Mutating an antibody Fv against a Sphingomonas DUF6894 protein

The binder covers a stretch of β-strands, their neighbouring loops and the edge of a helix on a DUF6894 family protein from an unclassified Sphingomonas. This surface mixes arginines and acidic residues with aromatic and aliphatic patches. Nothing here has been tested at the bench: structures and binding effects alike are computed.

Target, possibly one domain of the protein: MQRFFIHVWNGTGFVPDEEGQELPGPEAAVETAIDSVRSIVSEDARYGLIDLDGRVRVDDARGQTVAELAFRDAFTLRLEGDGS

Starting Fv: VH: EVQLVESGGGLVQPGGSLRLSCAASGFSSSKYSAHWVRQAPGKGLEWVAEFSPKTGETYYADSVKGRFTISADTSKNTAYLQMNSLRAEDTAVYYCARGGYDEEFGTYINLSAYWGQGTLVTVSS VL: DIQMTQSPSSLSASVGDRVTITCRASQSVYWSLAWYQQKPGKAPKLLIYSASRLQSGVPSRFSGSRSGTDFTLTISSLQPEDFATYYCQQSSSDPHTFGQGTKVEIK

Here is the predicted structure of the unmutated complex.
């Protein structure tokens, strides 16, 4: 178990993860960050807004960046008329 | 303006010692990681050592572990690399570097974001 | 130790070309990957961190991407000042290994 910090920036501002959480390792921390982004975007989508203008960053307790993802990176988008 | 100036390089015999200094200006060093990276003549970059201010811990490449010590004096805004038991393969330009700050997240990043111009260490009989 | 293998070792290109340099990690480094530019006689300069994040003051023609253990630095339209050697570095585990470098030369 290691402590990871999952920070979120979106259109409404920065939401730091001051406390962090204990997770089995970097892979689990990245998966947790992706799930958080999907939860955030899904909640906005309930009200008719798909807002991908955001980022999440995962840091470890040492201060090293484990991951940085744009909200867009948590999704695969398919749009009508966007055919290849 | 962020500046890092290395000093203390020179010619030394195998088995000798040197202490490199990295004088910082334009920022307070207390929140930023410090890094030493070296480059042998005509070769690539090799990570040597890191000081993490978040934990106060030091980290070293296996090739220098037990021989080199990174330290800092925040009152002088200066980092140091004490190099003992020097070998010919330690011959290189030694760079100091400072960690980054991501303005969007307002957080510090432990990587070599800003670099000094380097100081040459030559280990030769 | 995690080995970082860059390809190609060198390339020749003309101003205006799109240049792609790759770096492969011997095991997962997650997003803990940075790109540096170094000109002869000069210190390296950070271009990209966290695999794809552009460092402040770096032109937007530089971009980075990640696919598993494969990382790519792209220069969309090569400029005269971009002729240099480029290095990747992982910081996921100690030692924080660099790739062997890619020299970009004028054709």
């Amino acid at each position: 178990m290691q402590r990871f910090f999952i920070h979120v920036w979106n259109g409404t501002g920065f939401v730091p993860d001051e406390e962090g959480q204990e997770l089995p390792g970097p892979e689990a921390a990245v998966e947790t960050a992706i799930d958080s982004v999907r939860s955030i975007v899904s909640e906005d989508a309930r009200y008719g807004l798909i807002d991908l203008d955001g980022r999440v960053r995962v840091d470890d307790a040492r201060g090293q960046t484990v991951a940085e993802l744009a909200f867009r990176d948590a999704f695969t988008l398919r749009l009508e008329g966007d055919g290849s | 303006e962020v500046q890092l100036v290395e000093s203390g390089g020179g010619l030394v015999q195998p088995g000798g010692s040197l202490r490199l200094s990295c004088a910082a200006s334009g920022f307070s060093s207390s929140k930023y990681s410090a890094h030493w990276v070296r480059q042998a003549p005509g070769k690539g970059l090799e990570w040597v050592a890191e000081f993490s201010p978040k934990t106060g811990e030091t980290y070293y490449a296996d090739s220098v572990k037990g021989r080199f010590t990174i330290s800092a004096d925040t009152s002088k805004n200066t980092a140091y690399l004490q190099m003992n038991s020097l070998r010919a393969e330690d011959t290189a330009v030694y760079y100091c570097a400072r960690g980054g700050y991501d303005e969007e997240f307002g957080t510090y990043i432990n990587l070599s974001a800003y670099w000094g111009q380097g100081t040459l260490v030559t280990v030769s009989s | 130790d995690i080995q970082m293998t860059q390809s190609p070792s060198s390339l020749s290109a003309s101003v205006g070309d799109r240049v792609t340099i790759t770096c492969r990690a011997s095991q997962s480094v997650y997003w803990s990957l940075a790109w540096y530019q170094q000109k002869p006689g000069k210190a390296p300069k950070l271009l990209i961190y966290s695999a794809s994040r552009l460092q402040s003051g770096v032109p937007s023609r530089f971009s980075g991407s990640r696919s598993g253990t494969d990382f790519t630095l792209t220069i969309s339209s090569l400029q005269p000042e971009d002729f240099a050697t480029y290095y990747c570095q992982q910081s996921s585990s100690d030692p924080h290994t660099f790739g062997q470098g890619t020299k970009v030369e004028i054709k």

Binder residues are marked HC (heavy chain) or LC (light chain) and numbered sequentially along each chain; unmarked residues are the target's. Each variant is built on and compared with the template, the best design so far, which at first is the starting Fv.

1. What does HC D102N do in CDR-H3? It is predicted to be harmful. HC Asp102 lies against Arg57 and forms a salt bridge with it. Asparagine keeps the size but drops the charge, a likely cause of the setback, although the variant yields no reliable pose to inspect.

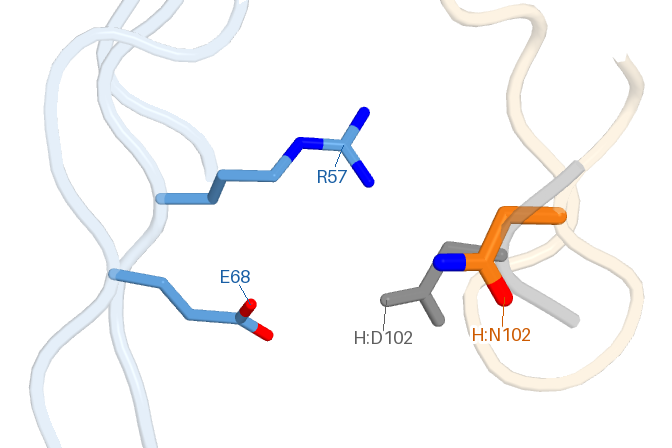
HC D102N near Arg57 and Glu68, with the old side chain gray, the new one orange and target residues blue. Each close-up shows one of several predicted models, with close polar atoms joined by dashes; the text goes by what most predictions agree on, which may be fewer bonds.

2. How does HC E50L fare in CDR-H2? It is expected to hurt badly. HC Glu50 forms a salt bridge with Arg62 in a target loop. The variant cannot be placed with confidence, but leucine presumably leaves that positive charge short of a partner.

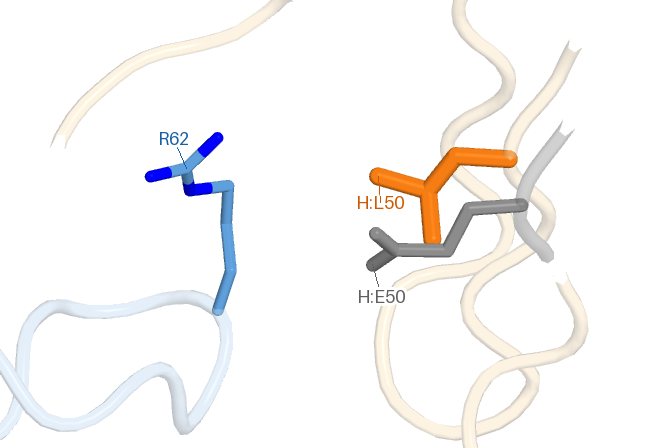
HC E50L beside target Arg62.

3. What follows from HC Y59S, also in CDR-H2? The variant is a much poorer predicted binder. HC Tyr59 rests against Arg62, and an aromatic ring suits arginine's flat guanidinium group. Serine is probably too small to substitute, though its placement is uncertain.

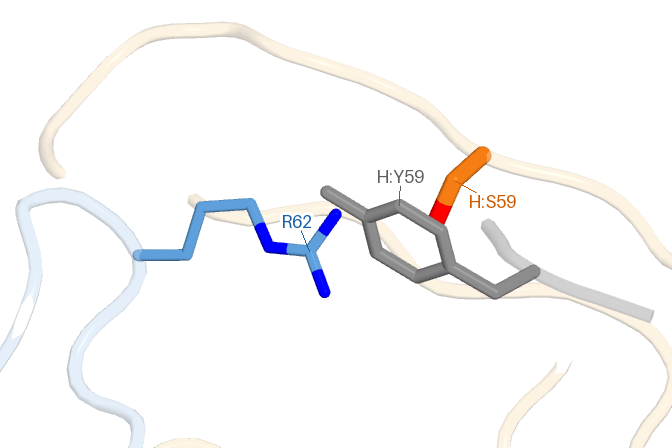
HC Y59S with target Arg62.

4. What is the effect of LC R53F in CDR-L2? This mutation is expected to hurt. LC Arg53 sits near the like-charged Arg55, but also leans on Glu68 and forms a salt bridge with it. No dependable pose emerges; losing the attraction may cost more than relieving the repulsion gains.

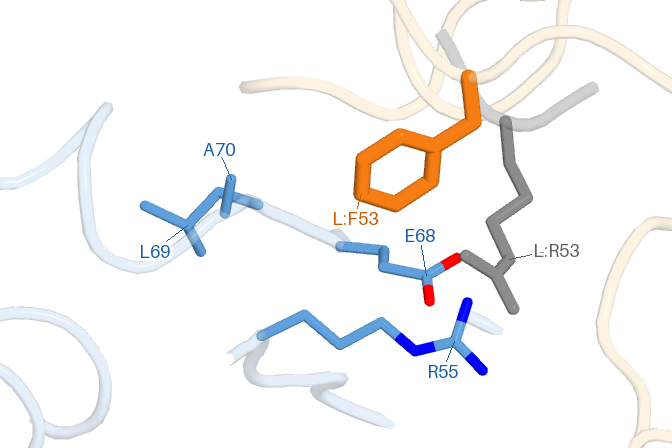
LC R53F near target Arg55, Glu68 and Leu69.

5. How do HC E104W and HC I109T work together in CDR-H3? The pair is predicted to be very harmful. HC Glu104 only grazes Trp9 and Arg55, while HC Ile109 lies against Arg57. Tryptophan adds bulk and removes a charge, and threonine offers less nonpolar surface. Either could be responsible, and the variant's pose is unresolved.

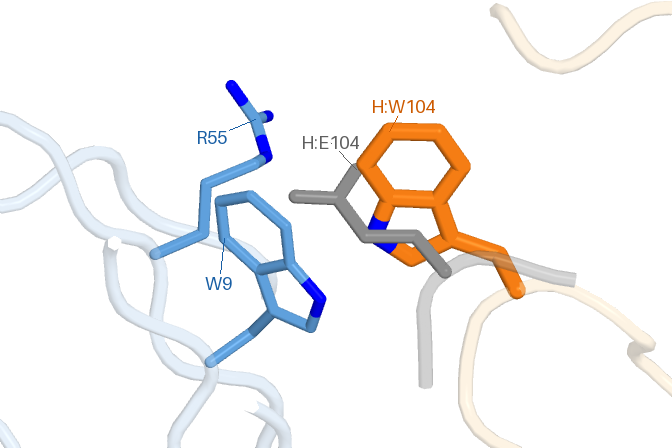
HC E104W beside target Trp9 and Arg55.

6. What happens with HC T55V in CDR-H2? It is predicted to be helpful and joins the template. HC Thr55 hardly reaches Ala61 and Arg62, whereas valine settles against both. Replacing a hydroxyl with a methyl plausibly suits the alanine and the arginine's hydrocarbon stem. Farther away, LC Trp31 moves its backbone hydrogen bond from Val66 to Thr65, and the LC Ser91 backbone gains one to Gln64.

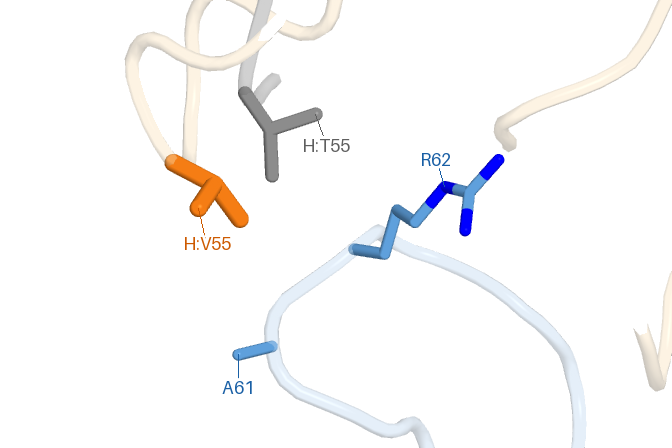
HC T55V with target Ala61 and Arg62.

7. How does HC Y59K compare with this template? Predicted binding is far poorer. Lysine replaces the ring lying on Arg62 with a flexible, positively charged chain. Repulsion may compound the lost packing, though there is no trustworthy pose to show it.

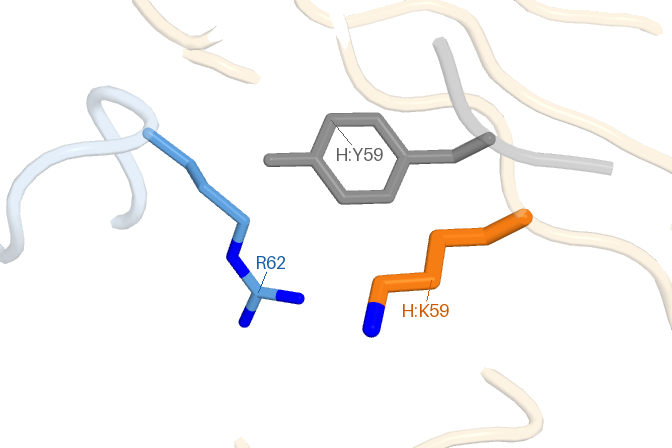
HC Y59K next to target Arg62.

8. What comes of HC D102E with HC T107D in CDR-H3? Together they are expected to hurt. HC Asp102 forms a salt bridge with Arg57, which the longer glutamate only brushes. HC Thr107 touches His7 and hydrogen-bonds to Arg57; aspartate does neither and sits near the like-charged Asp59. Adding acid near an arginine seems insufficient without the geometry to pair them, though the two effects cannot be separated.

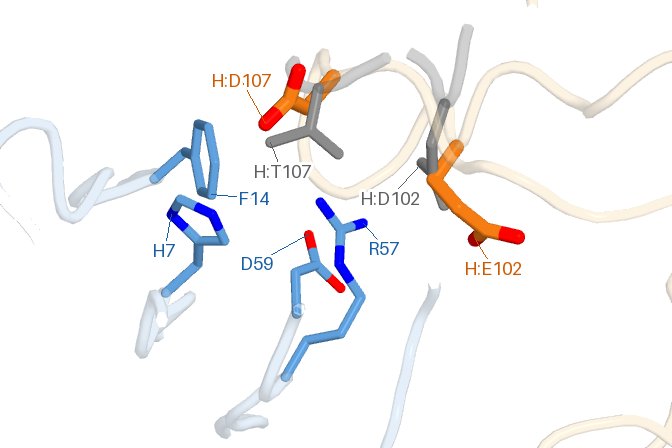
HC T107D and HC D102E among target His7, Phe14, Arg57 and Asp59.

9. What about HC V55S with LC S91Y, in CDR-H2 and CDR-L3? This is a far poorer predicted binder. The template has HC Val55 against Ala61 and Arg62, and LC Ser91 hydrogen-bonded to Gln64. Serine may forfeit the packing, or a rigid tyrosine ring may fit badly by Gln64. With the pose uncertain, both remain guesses.

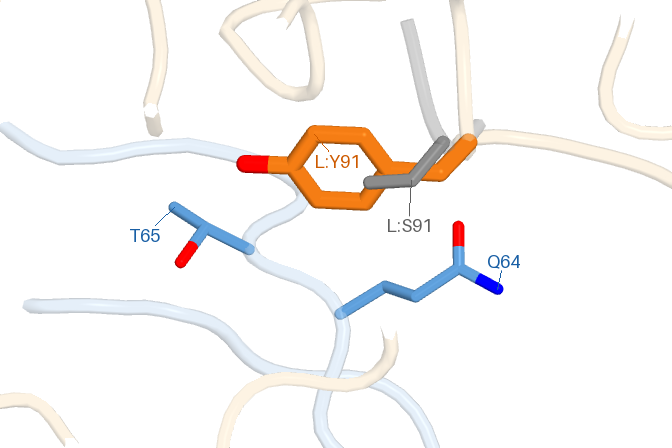
LC S91Y near target Gln64 and Thr65.

10. How does the combination of HC E104R, LC S32E and LC R53F fare? It is predicted to be strongly harmful. HC Glu104 skims Trp9, Phe14 and Arg55; arginine skims only Trp9. In CDR-L1, LC Ser32 hydrogen-bonds to the Thr65 backbone, while glutamate makes only glancing contact with Thr65 and Val66. LC Phe53 gives up the Glu68 salt bridge and finds no lasting replacement. That mutation is unfavorable alone in variant 4, but its share here is unknown.

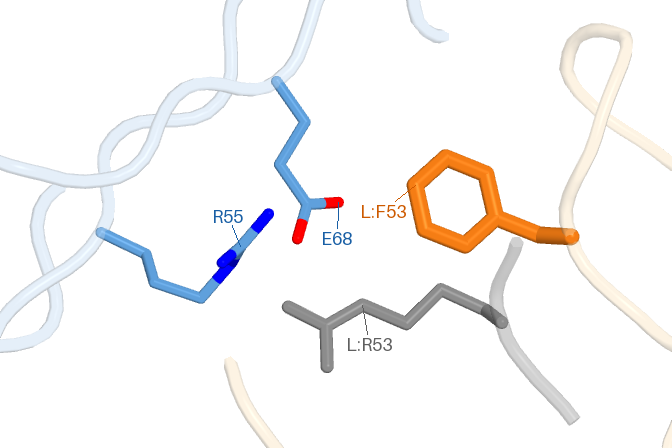
LC R53F with target Arg55 and Glu68.

11. What do HC I109L and LC Y30L do, in CDR-H3 and CDR-L1? They are expected to help greatly, and both enter the template. HC Ile109 by now only brushes Arg57 and Gly63; leucine is similarly light in touch but also reaches Asp59 and Thr65. LC Tyr30 lies on Pro26 and Val66 and hydrogen-bonds to Glu27, whereas leucine keeps just the Pro26 contact.

These changes hardly explain so large a gain. The neighbours may fit better: HC Phe105 now reaches Val8, and LC Trp31 meets Val30 and returns its backbone hydrogen bond from Thr65 to Val66. Neither mutation can be credited alone.

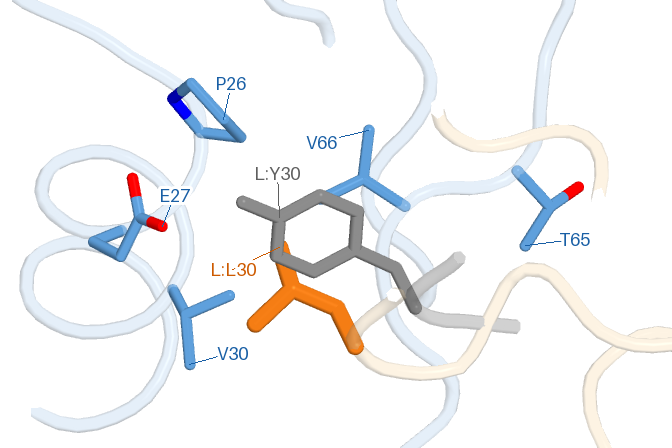
LC Y30L among target Pro26, Glu27, Val30, Thr65 and Val66.

12. What results from HC Y108V, LC S91E and LC H96D in the two CDR3 loops? The set is expected to hurt severely. HC position 108 just grazes Gly63 with either side chain. LC Ser91 and LC His96 both hydrogen-bond to Gln64; afterwards, the glutamate merely rests against it and the aspartate has no stable target contact. Losing these bonds is a plausible cause, as is a looser CDR-H3, which lets go of His7 and Val8 at HC Thr107 and HC Phe105.

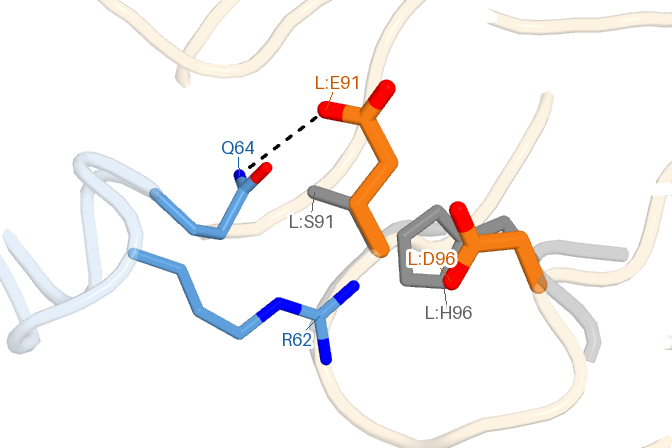
LC S91E and LC H96D near target Arg62 and Gln64.

13. How does HC Y59L behave? It is predicted to be very harmful. Leucine scarcely reaches Arg62, where the tyrosine lies snugly, and HC Asn110 loses its hydrogen bond to the Arg62 backbone. Taken with the serine and lysine results, this suggests a need for the broad ring, which hydrophobicity alone does not meet.

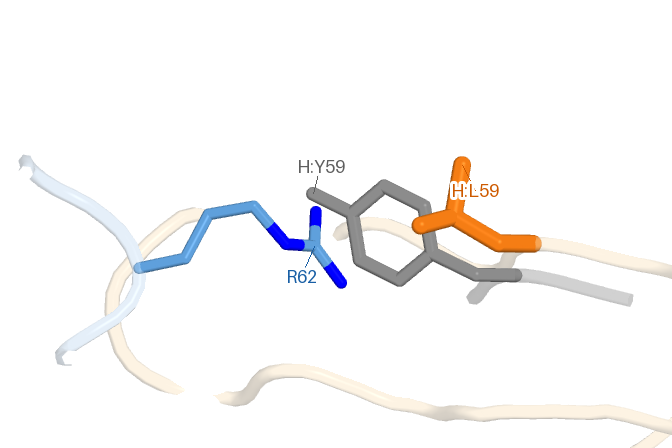
HC Y59L facing target Arg62.

14. What is the outcome of HC S52N, HC G100L and LC S91R? The variant is a better predicted binder, so all three are carried forward. In CDR-H2, HC Asn52 preserves serine's hydrogen bond to the Arg62 backbone. HC position 100, in CDR-H3, has no persistent target contact before or after. LC Arg91 trades serine's hydrogen bond to Gln64 for one from its backbone and also lies against that residue, while LC Arg53 regains the Glu68 salt bridge. The long arginine may cover Gln64 better, but its contribution is not isolated.

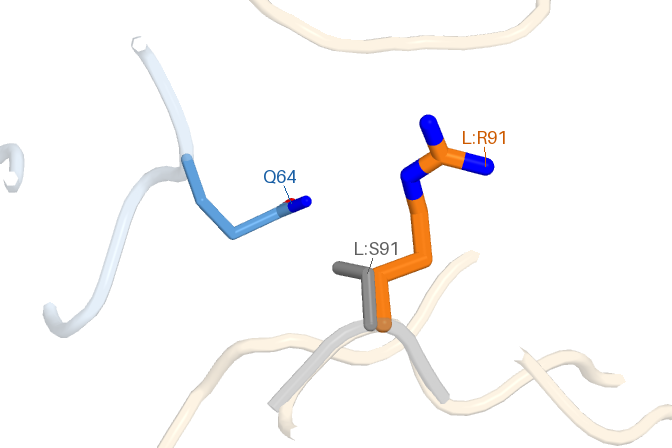
LC S91R beside target Gln64.

15. What does HC Y59L do on the updated template? It is again expected to hurt, though less sharply. Leucine makes only faint contact with Arg62 in place of tyrosine's packing. Arg62 loses its salt bridge with HC Glu50 but picks up HC Glu57 and HC Val55, which may partly compensate.

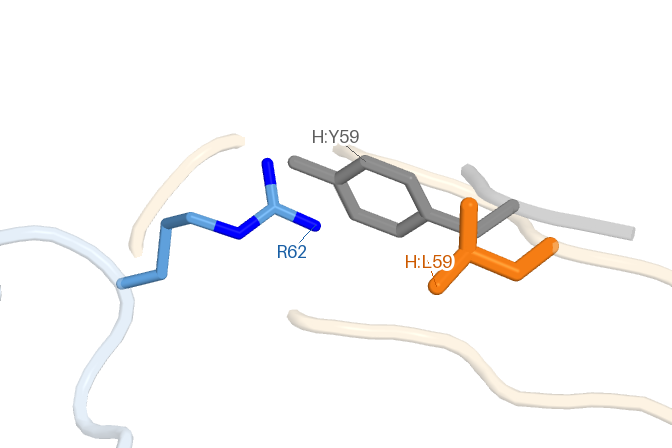
HC Y59L and target Arg62.

16. How does HC Y59K fare alongside LC D94S in CDR-L3? The result is a much poorer predicted binder. In the template, Arg62 has the HC Tyr59 ring against it and a salt bridge to LC Asp94. The variant removes both and adds a positive charge, probably an unwelcoming setting for arginine, although its pose is unreliable. The lysine alone is very unfavorable in variant 7, so the serine's cost is unknown.

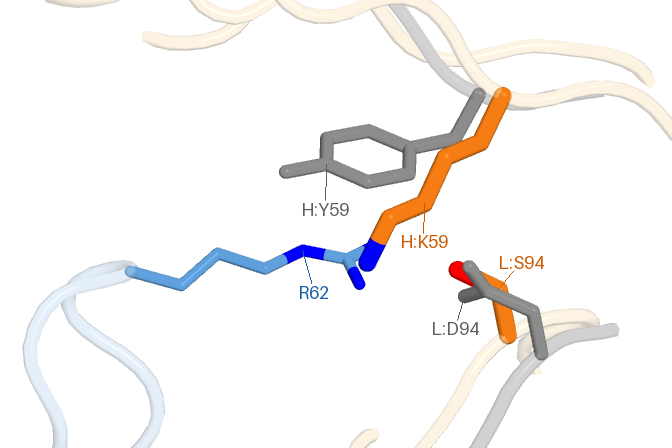
HC Y59K and LC D94S by target Arg62, overlaid on the template's pose.

17. What happens when HC S30D, HC Y59L and HC L111Y are combined? They are predicted to be harmful. HC position 30, in CDR-H1, stays clear of the target. In CDR-H3, HC Leu111 has no regular contact, while tyrosine lies on Thr65 and hydrogen-bonds to it. However, HC Leu59 again falls short of tyrosine's packing on Arg62, which gains HC Glu57 but loses its salt bridges to HC Glu50 and LC Asp94. Any benefit at Thr65 appears too small to offset this.

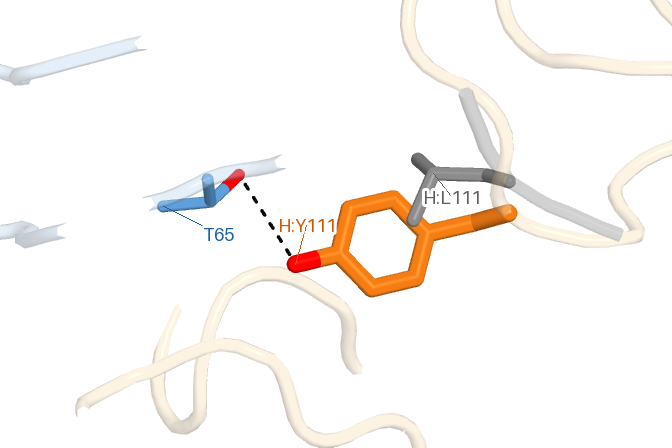
HC L111Y with target Thr65.

18. What do HC L109I, LC S50D and LC D94E do together? This variant is a poorer predicted binder. HC position 109 lies against Arg57 with either side chain, and LC Glu94 keeps aspartate's salt bridge to Arg62. In CDR-L2, LC Ser50 touches Thr65; aspartate does too, but also presses on the like-charged Glu68. That repulsion is a reasonable suspect, though Arg62 also loses HC Glu50 and HC Tyr59 while gaining HC Lys54 and HC Val55 as neighbours.

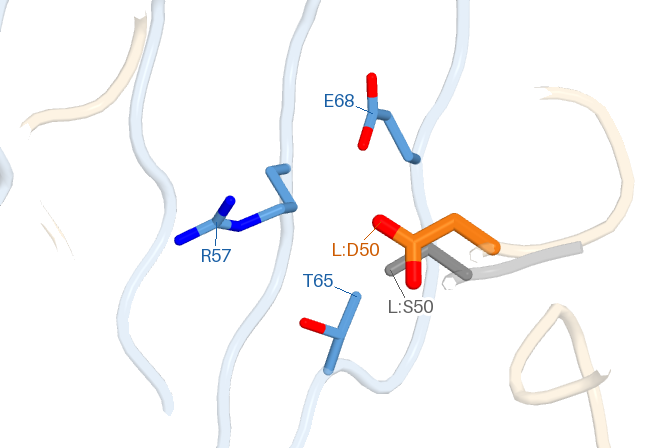
LC S50D near target Arg57, Thr65 and Glu68.

The best design overall is variant 14, which carries HC S52N, T55V, G100L and I109L with LC Y30L and S91R. It is a far better predicted binder than the starting Fv, and its interface is modelled with confidence.

Final Fv: VH: EVQLVESGGGLVQPGGSLRLSCAASGFSSSKYSAHWVRQAPGKGLEWVAEFNPKVGETYYADSVKGRFTISADTSKNTAYLQMNSLRAEDTAVYYCARGLYDEEFGTYLNLSAYWGQGTLVTVSS VL: DIQMTQSPSSLSASVGDRVTITCRASQSVLWSLAWYQQKPGKAPKLLIYSASRLQSGVPSRFSGSRSGTDFTLTISSLQPEDFATYYCQQRSSDPHTFGQGTKVEIK

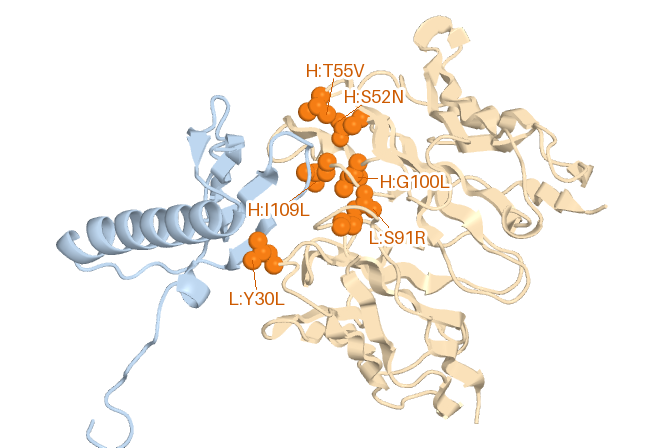
The final complex, with the target pale blue, the binder pale orange and side chains that differ from the start as orange spheres.

The predictions favor a binder that surrounds Arg62: acids at HC 50 and LC 94, tyrosine at HC 59, and hydrogen bonds to its backbone from HC Asn52 and HC Asn110, with nonpolar HC Val55 against the adjacent Ala61. Arg57 is served by HC Asp102, HC Thr107 and HC Leu109, while Glu68 pairs with LC Arg53 and Arg55 with HC Glu104.

Nonpolar contacts complete the modelled interface. HC Phe105 lies among His7, Val8, Trp9, Phe14, Val15 and Pro16, and LC Trp31 covers Val30, Val66, Ala67 and Leu69, though neither is tested by mutation. LC Leu30 against Pro26 and LC Arg91 against Gln64 are favored as members of their combinations.

The predictions argue against serine, lysine or leucine at HC 59, and against removing the charge at HC 50, HC 102 or LC 53. More tentatively, since the evidence comes from combined mutations, they discourage new acids beside Asp59 or Glu68 and changes that give up hydrogen bonds to Gln64 and Thr65.